The target was a VOC family protein from Rhodobacterales.

Target sequence: MTQDTATNRHGDIVWSELHLRDMEAQKAFYSAVAGWTFDSKPLADGSGDYVVAMQDGRPIAGFLDMGTMPHLDGVPTHWLTYIGVEDVDKSVAAVVASGGTLHRPVFDIPDVGRVAVITDAGGAKLALMTQAS

Starting minibinder: SPINFWALIAALAGIFERLYEAVDKLIKKEGIKDEEEIEELYDEAKEEFKKIAKKQVKEWRKQ

Predicted structure:
Amino acid sequence: MTQDTATNRHGDIVWSELHLRDMEAQKAFYSAVAGWTFDSKPLADGSGDYVVAMQDGRPIAGFLDMGTMPHLDGVPTHWLTYIGVEDVDKSVAAVVASGGTLHRPVFDIPDVGRVAVITDAGGAKLALMTQAS
Amino acid sequence: SPINFWALIAALAGIFERLYEAVDKLIKKEGIKDEEEIEELYDEAKEEFKKIAKKQVKEWRKQ
């Protein structure tokens, strides 16, 4: 499926991000297992680079080093899924009604979209987003 | 739509969390209890996030 704005449907998984420790070991693992290569882009807050796993020139997933986030000390390596939704505010209301939690306000990224990071009723952390049209 | 826009969103979500966590820590360290003062601190973080987000969108679109 090629990426364009007309192909993402409400409820699709649209991105994944590995929250990791030891960036070079994890790059080596996924290179060996899946053939991924890696690109980096600087973060505008000066905190370092965002690492993107690539396959055949296509972005596949993000790699985030939890060592730069001390509040996550002790959190094991995990994947965080992004699910695209038509209206993140409506979905967040459903999250709360269904036993999930919104820990931070829903936020806007100008010209890009609107995002909520949540914990589901079973304790899994994920993100919901609505893409700007 | 550029494929890199998902990476942009995820990168900015991380920055958003870092800014809000810094406010959490300041409130705890200083023992701030006044609800209006707390709201102002989170509003400042939100405004700083908007500045960073605009810069990151601009820089990543150059490529």
């Amino acid at each position: 499926m090629t990426q364009d704005t007309a192909t993402n449907r409400h409820g699709d998984i649209v991105w994944s991000e590995l929250h990791l420790r030891d960036m070079e070991a994890q790059k080596a693992f996924y290179s060996a297992v899946a053939g991924w290569t890696f690109d980096s882009k600087p973060l505008a807050d000066g905190s370092g680079d965002y690492v993107v796993a690539m396959q055949d020139g296509r972005p596949i997933a993000g790699f985030l080093d939890m060592g730069t986030m001390p509040h996550l000390d002790g959190v094991p390596t995990h994947w965080l899924t992004y699910i695209g939704v038509e209206d993140v505010d409506k979905s967040v209301a459903a999250v709360v009604a269904s036993g999930g939690t919104l820990h931070r306000p829903v936020f806007d990224i100008p010209d890009v979209g609107r995002v909520a990071v949540i914990t589901d009723a079973g304790g899994a952390k994920l993100a919901l987003m609505t893409q700007a049209s | 739509s550029p494929i890199n826009f998902w990476a942009l969103i995820a990168a900015l979500a991380g920055i958003f969390e870092r800014l809000y966590e810094a406010v959490d820590k300041l409130i705890k360290k200083e023992g701030i209890k006044d609800e209006e003062e707390i709201e102002e601190l989170y509003d400042e973080a939100k405004e700083e996030f908007k500045k960073i987000a605009k810069k990151q969108v601009k820089e990543w679109r150059k490529q």

All structures and binding effects described here are model predictions, and experiments might show something different.

## Step 1: I3→F/I9→V/A13→L

Binder loop residue I3 rested on target P59. In helix 1, I9 touched target I109, V112 and M129, while A13 grazed target Y82 and F107. The variant ranked about level with the starting design, which remained the parent sequence. F3 moved to target K41, Y50 and V52, L13 settled against target Y82, F107 and V117, and V9 kept only M129. Gains and losses in packing may have cancelled.

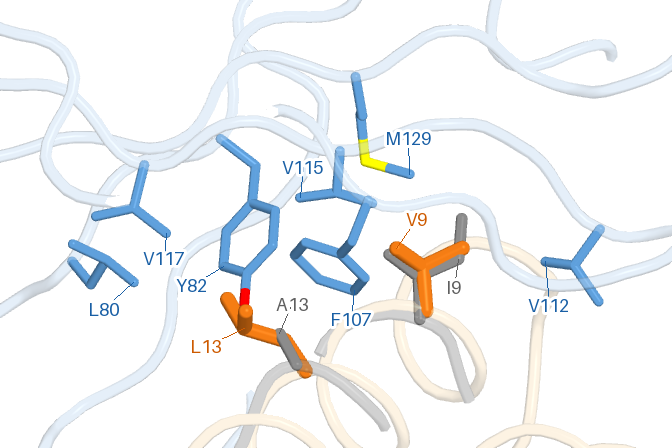
I9→V/A13→L, with old side chains gray, new ones orange, and target residues including Y82, F107 and M129 blue. Dashes in these pictures mark polar contacts in a single prediction; some don't hold up in repeat predictions, and the text doesn't count them.

## Step 2: G14→A/E21→D

In binder helix 1, G14 brushed target M69 and E21 hydrogen-bonded to target H71. Predicted affinity was essentially unchanged, and neither edit was kept. The new methyl group reached target L64, while the shorter aspartate touched H71 without the hydrogen bond.

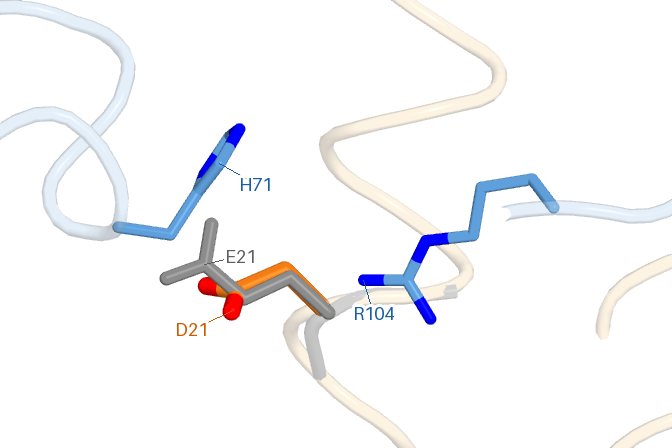
E21→D beside target H71 and R104.

## Step 3: L8→A/E17→H/E21→K

Along binder helix 1, L8 skimmed target V112, E17 formed a salt bridge with target R104, and E21 bonded to target H71. The combination underperformed in silico and was dropped. A8 had no lasting contact, H17 hydrogen-bonded to H71, and K21 brought positive charge near R104. Trading attraction for repulsion plausibly hurt, although no edit was isolated.

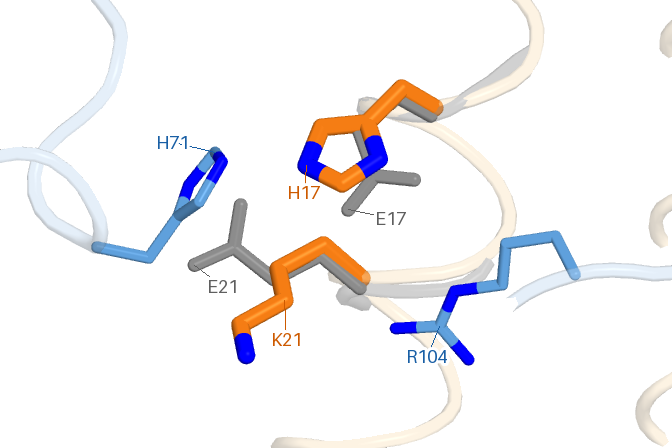
E17→H/E21→K with target H71 and R104.

## Step 4: I3→V/I9→T/I52→K

Binder I3 lay on target P59, I9 on target I109, V112 and M129, and I52, in helix 2, on target A44 and D45. The ranking held steady, so the parent sequence stayed. V3 disengaged, T9 retained I109 and M129, and K52 retained D45, suggesting that none of these isoleucines was indispensable.

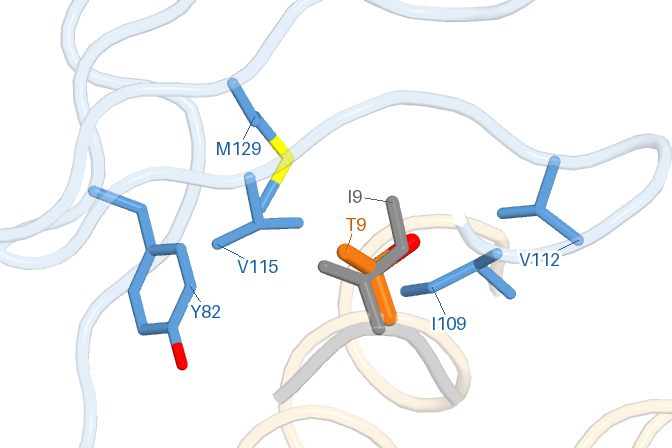
I9→T among target I109, V112 and M129.

## Step 5: D24→E/W60→D/R61→E

Binder D24, in helix 1, paired with target R104. In helix 2, W60 lay against target K41 and Y50 and bonded to the target P42 backbone, while R61 grazed target D111. The result was a predicted loss, and the edits were discarded. E24 preserved its salt bridge, D60 exchanged the tryptophan's contacts for a salt bridge with K41, and E61 had no stable partner. The contacts did not single out a cause.

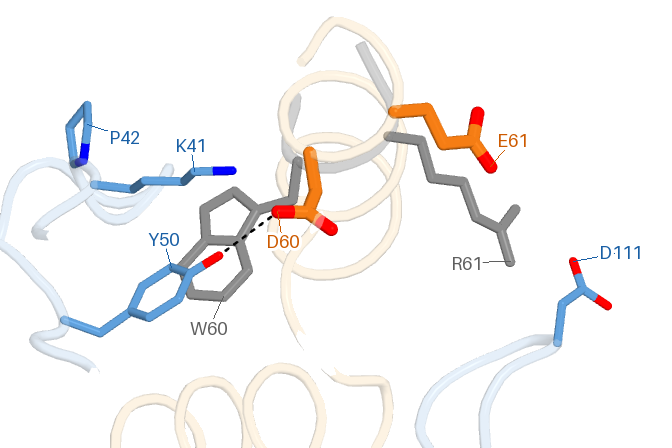
W60→D/R61→E near target K41, P42, Y50 and D111.

## Step 6: I3→F/E21→D

These edits replaced the binder loop's contact with target P59 and a helix 1 hydrogen-bond partner of target H71. With no clear predicted gain or loss, the parent sequence stood. F3 lay across target D39, S40, K41 and V52, and D21 still touched H71. Binder W60 and Q63 lost their hydrogen bonds, perhaps offsetting the added packing.

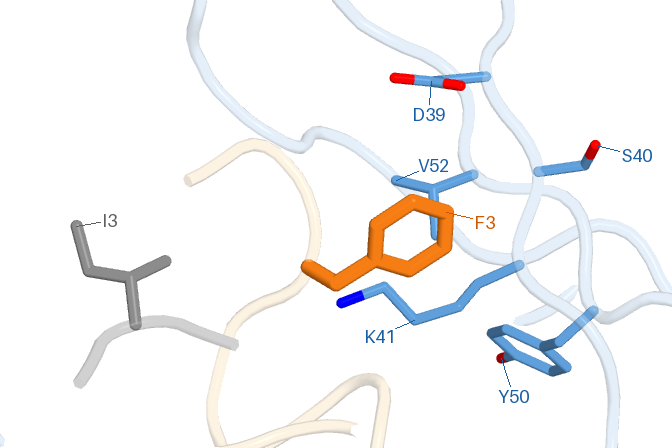
I3→F near target D39, S40, K41 and V52, with the old binder superimposed on the new pose.

## Step 7: R18→H

From binder helix 1, R18 made a salt bridge with target D45, bonded to the target T68 backbone and touched target M69. Predicted affinity was lower with histidine, so arginine stayed. H18 nestled against target L64, M69 and L72 but made neither polar contact. A shorter, mostly neutral side chain probably could not replace arginine's reach and charge.

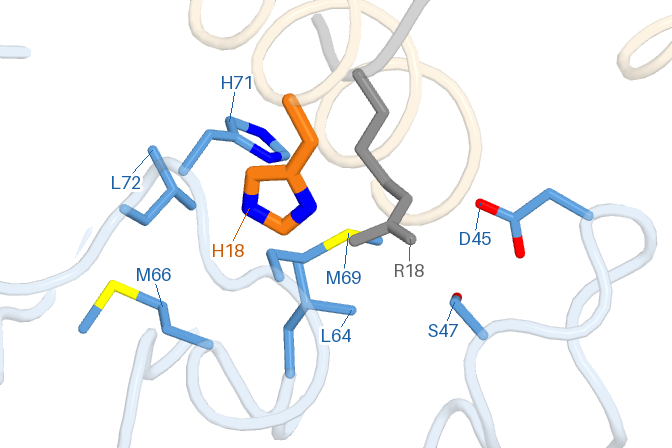
R18→H amid target D45, L64, M69 and L72.

## Step 8: G14→A

Binder G14, in marginal contact with target M69, was now edited alone. The variant performed like the parent sequence in silico and was not retained. A14 again met target L64, so there appeared to be room for a methyl group but little reward for it.

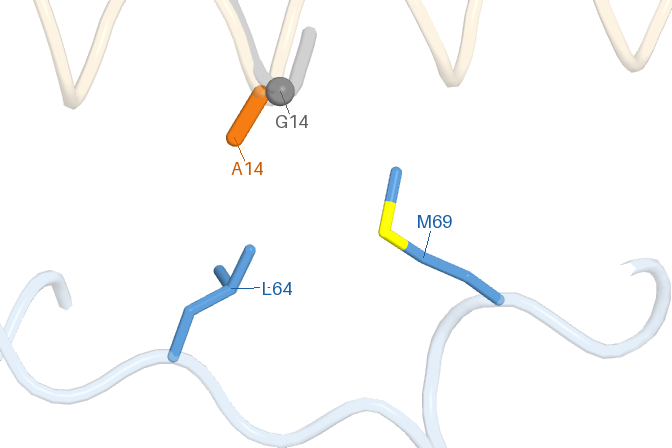
G14→A next to target L64 and M69.

## Step 9: W60→Y

Late in binder helix 2, W60 engaged target K41, Y50 and the P42 backbone. Tyrosine ranked about the same and was not adopted. Y60 made no persistent contact, and binder Q63 lost its bond to K41. These contacts therefore seemed dispensable, and their removal alone was unlikely to explain step 5.

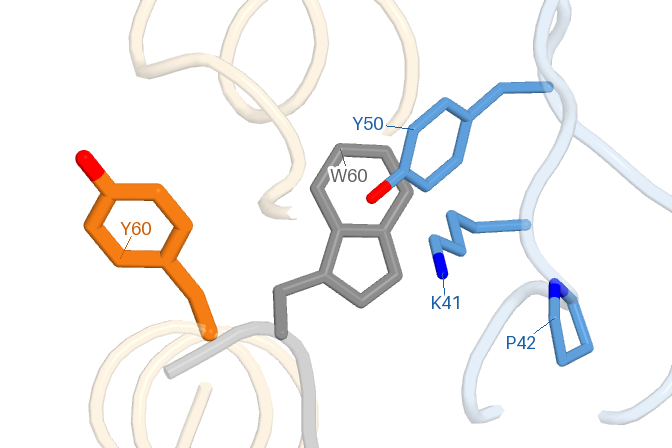
W60→Y with target K41, P42 and Y50.

## Step 10: K46→Y

K46, in binder helix 2, had no regular contact with the target. The edited design outperformed the parent sequence in silico and replaced it. Y46 hydrogen-bonded to the target D108 backbone, while binder K50 gained contact with target P110 and binder E17 bonded to target H71. The tyrosine probably extended the interface by anchoring helix 2 to a target strand.

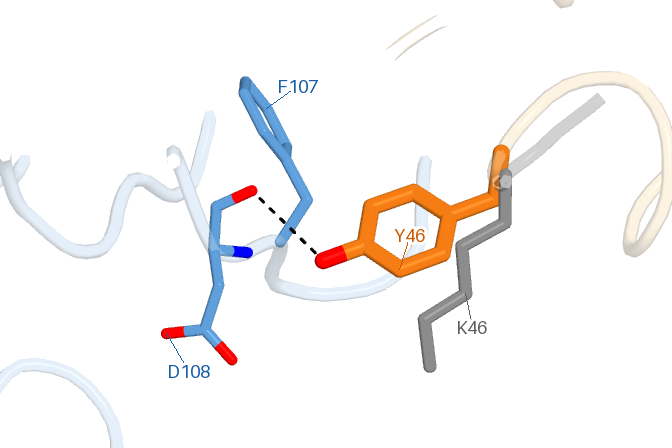
K46→Y alongside target F107 and D108.

## Step 11: Q56→L

Binder Q56, in helix 2, sat against target L43 and A44 and hydrogen-bonded to the A44 backbone. The modelled interface deteriorated, and glutamine was retained. L56 touched only A44, and binder I52 lost its hold there. Leucine's side chain cannot bond to backbone groups, which likely made it a poorer partner for this loop.

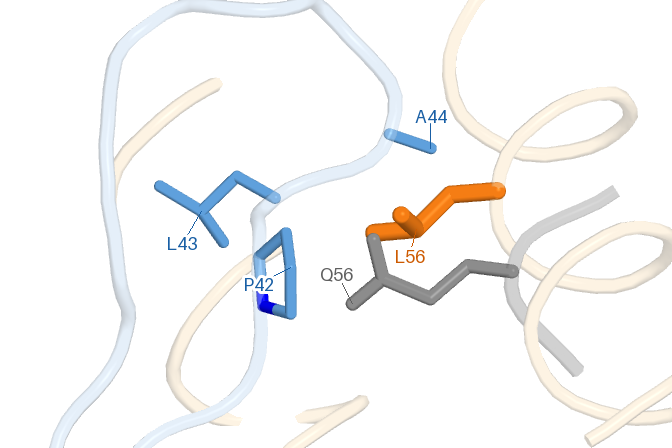
Q56→L by target P42, L43 and A44.

## Step 12: F5→R

Early in binder helix 1, F5 leaned on target V112 and Q131. Predicted affinity hardly moved, and the edit was set aside. R5 still touched Q131 and bonded to the backbones of target V112 and A132, so polar contacts may have compensated for the missing ring.

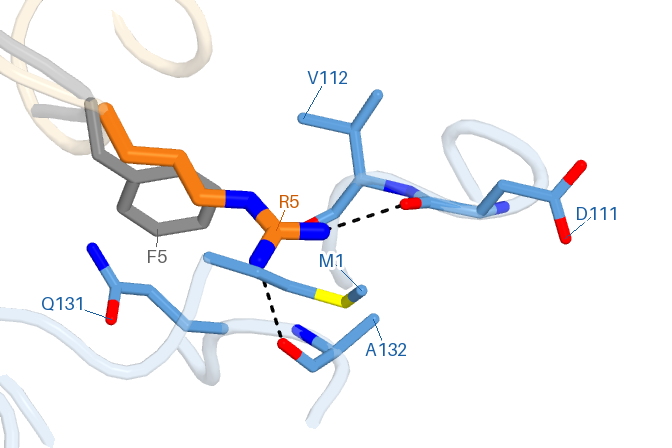
F5→R near target V112, Q131 and A132.

## Step 13: Q63→D

The binder's terminal Q63 hydrogen-bonded to target K41. Aspartate left the ranking much as it was and was not carried forward. D63 formed a salt bridge with the same lysine, an exchange that may be worth little at a flexible chain end.

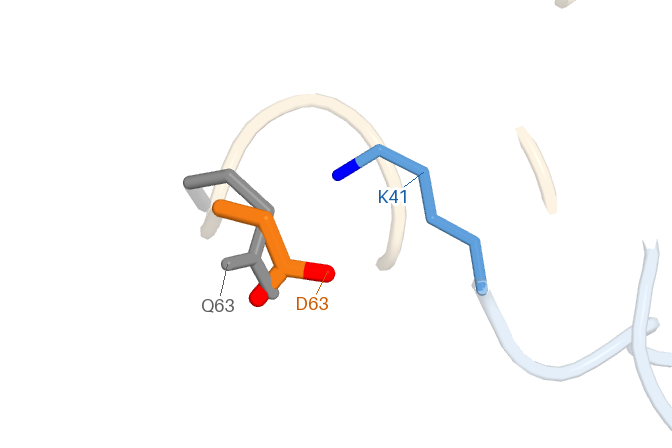
Q63→D beside target K41.

## Step 14: A7→W/F49→K

Binder A7, in helix 1, faced target W15, and F49, in helix 2, covered target F107 and I109. A large predicted loss followed, and both edits were rejected. W7 contacted target W15, K41, Y50 and V52, but binder W6 lost W15, and K49 found no steady partner. Crowding at position 7, lost hydrophobic cover at position 49, or both could have been responsible.

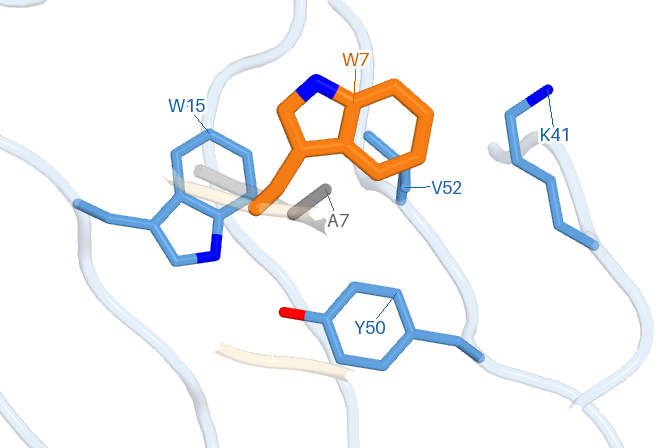
A7→W among target W15, K41, Y50 and V52.

## Step 15: P2→N/F5→R/E21→D

Binder loop residue P2 brushed target M54, G57 and P59. In helix 1, F5 touched target V112 and Q131, and E21 touched target H71. The design ranked alongside the parent sequence without displacing it. N2 disengaged, R5 met Q131 and bonded to the target A132 backbone, and D21 stayed on H71, consistent with the tolerance seen earlier for R5 and D21.

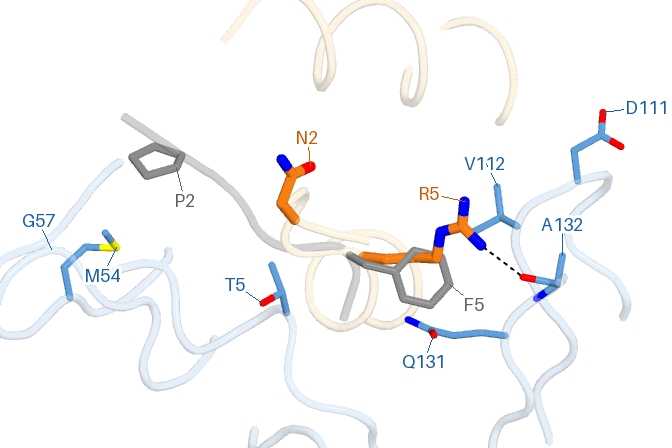
P2→N/F5→R with target M54, G57, Q131 and A132.

## Step 16: W6→F/I9→V

In binder helix 1, W6 lay against target V14, W15 and M129, and I9 against target I109, V112 and M129. Predicted affinity was higher, and both edits entered the parent sequence. F6 kept the tryptophan's partners, V9 kept only M129, and binder F5 also reached M129. Smaller hydrophobic side chains may have seated the helix more comfortably, but neither edit was tested alone.

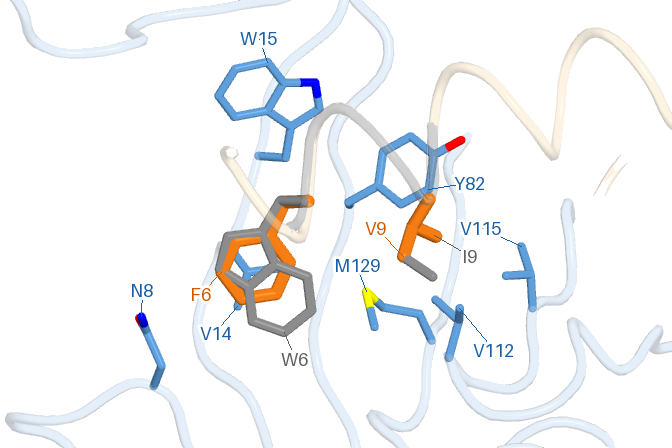
W6→F/I9→V near target V14, W15, V112 and M129.

## Step 17: A10→V

A10, in binder helix 1, rested on target Y82. Valine ranked worse, so alanine remained. V10 touched the target's W15, E17 and Y50 as well as Y82. The extra contacts may have reflected crowding by a branched side chain, and valine also favors helices less than alanine does.

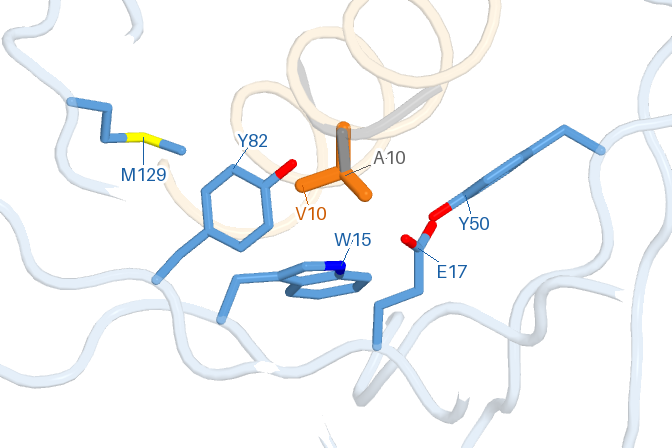
A10→V amid target W15, E17, Y50 and Y82.

## Step 18: F5→I/K25→E/K50→Q

In binder helix 1, F5 touched target V112, M129 and Q131, and K25 skimmed target P70. K50, in helix 2, lay on target P110. The modelled interface improved, and all three edits were kept. I5 retained only V112, E25 had no lasting contact, and Q50 held P110 while bonding to the target D108 backbone. Binder F6 and V9 gained packing, whereas R18 and F49 lost some. The new bond or the repacking may have helped, though the contributions could not be separated.

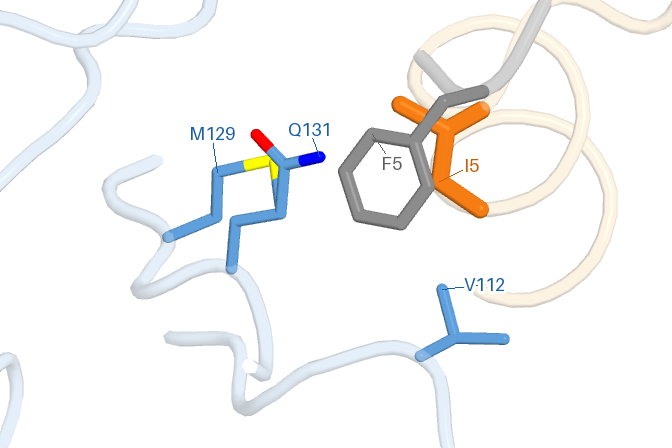
F5→I with target V112, M129 and Q131.

## The resulting design

The best design carried F5→I/W6→F/I9→V/K25→E/K46→Y/K50→Q and ranked far better than the start, with a confidently predicted interface.

Final sequence: SPINIFALVAALAGIFERLYEAVDELIKKEGIKDEEEIEELYDEAYEEFQKIAKKQVKEWRKQ

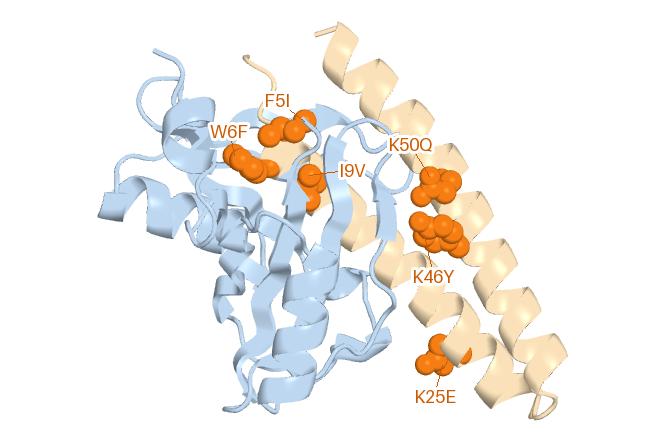
The whole final complex, with the target pale blue, the binder pale orange and side chains that differ from the start as orange spheres.

The predictions favored a compact hydrophobic face on binder helix 1: F6 against target V14, W15 and M129, modest aliphatic residues at positions 5 and 9, and alanines at 7 and 10 facing target W15 and Y82. Farther along, they favored acidic binder residues at 17, 21 and 24 near target R104 and H71, with a long polar R18 reaching the target loop around D45 and S47. Binder F16 and Y20 also lay against R104 but were never varied.

On binder helix 2, the predictions favored aromatic Y46 and F49 over target F107, together with side chains that bonded to the target backbone: Y46 and Q50 to D108, and Q56 to P42 and A44. They weighed against histidine at binder position 18, leucine at 56 and valine at 10. Less certainly, because the edits came in groups, they also disfavored bulk at 7, lysine at 49, positive charge near target R104, and paired acids at binder positions 60 and 61.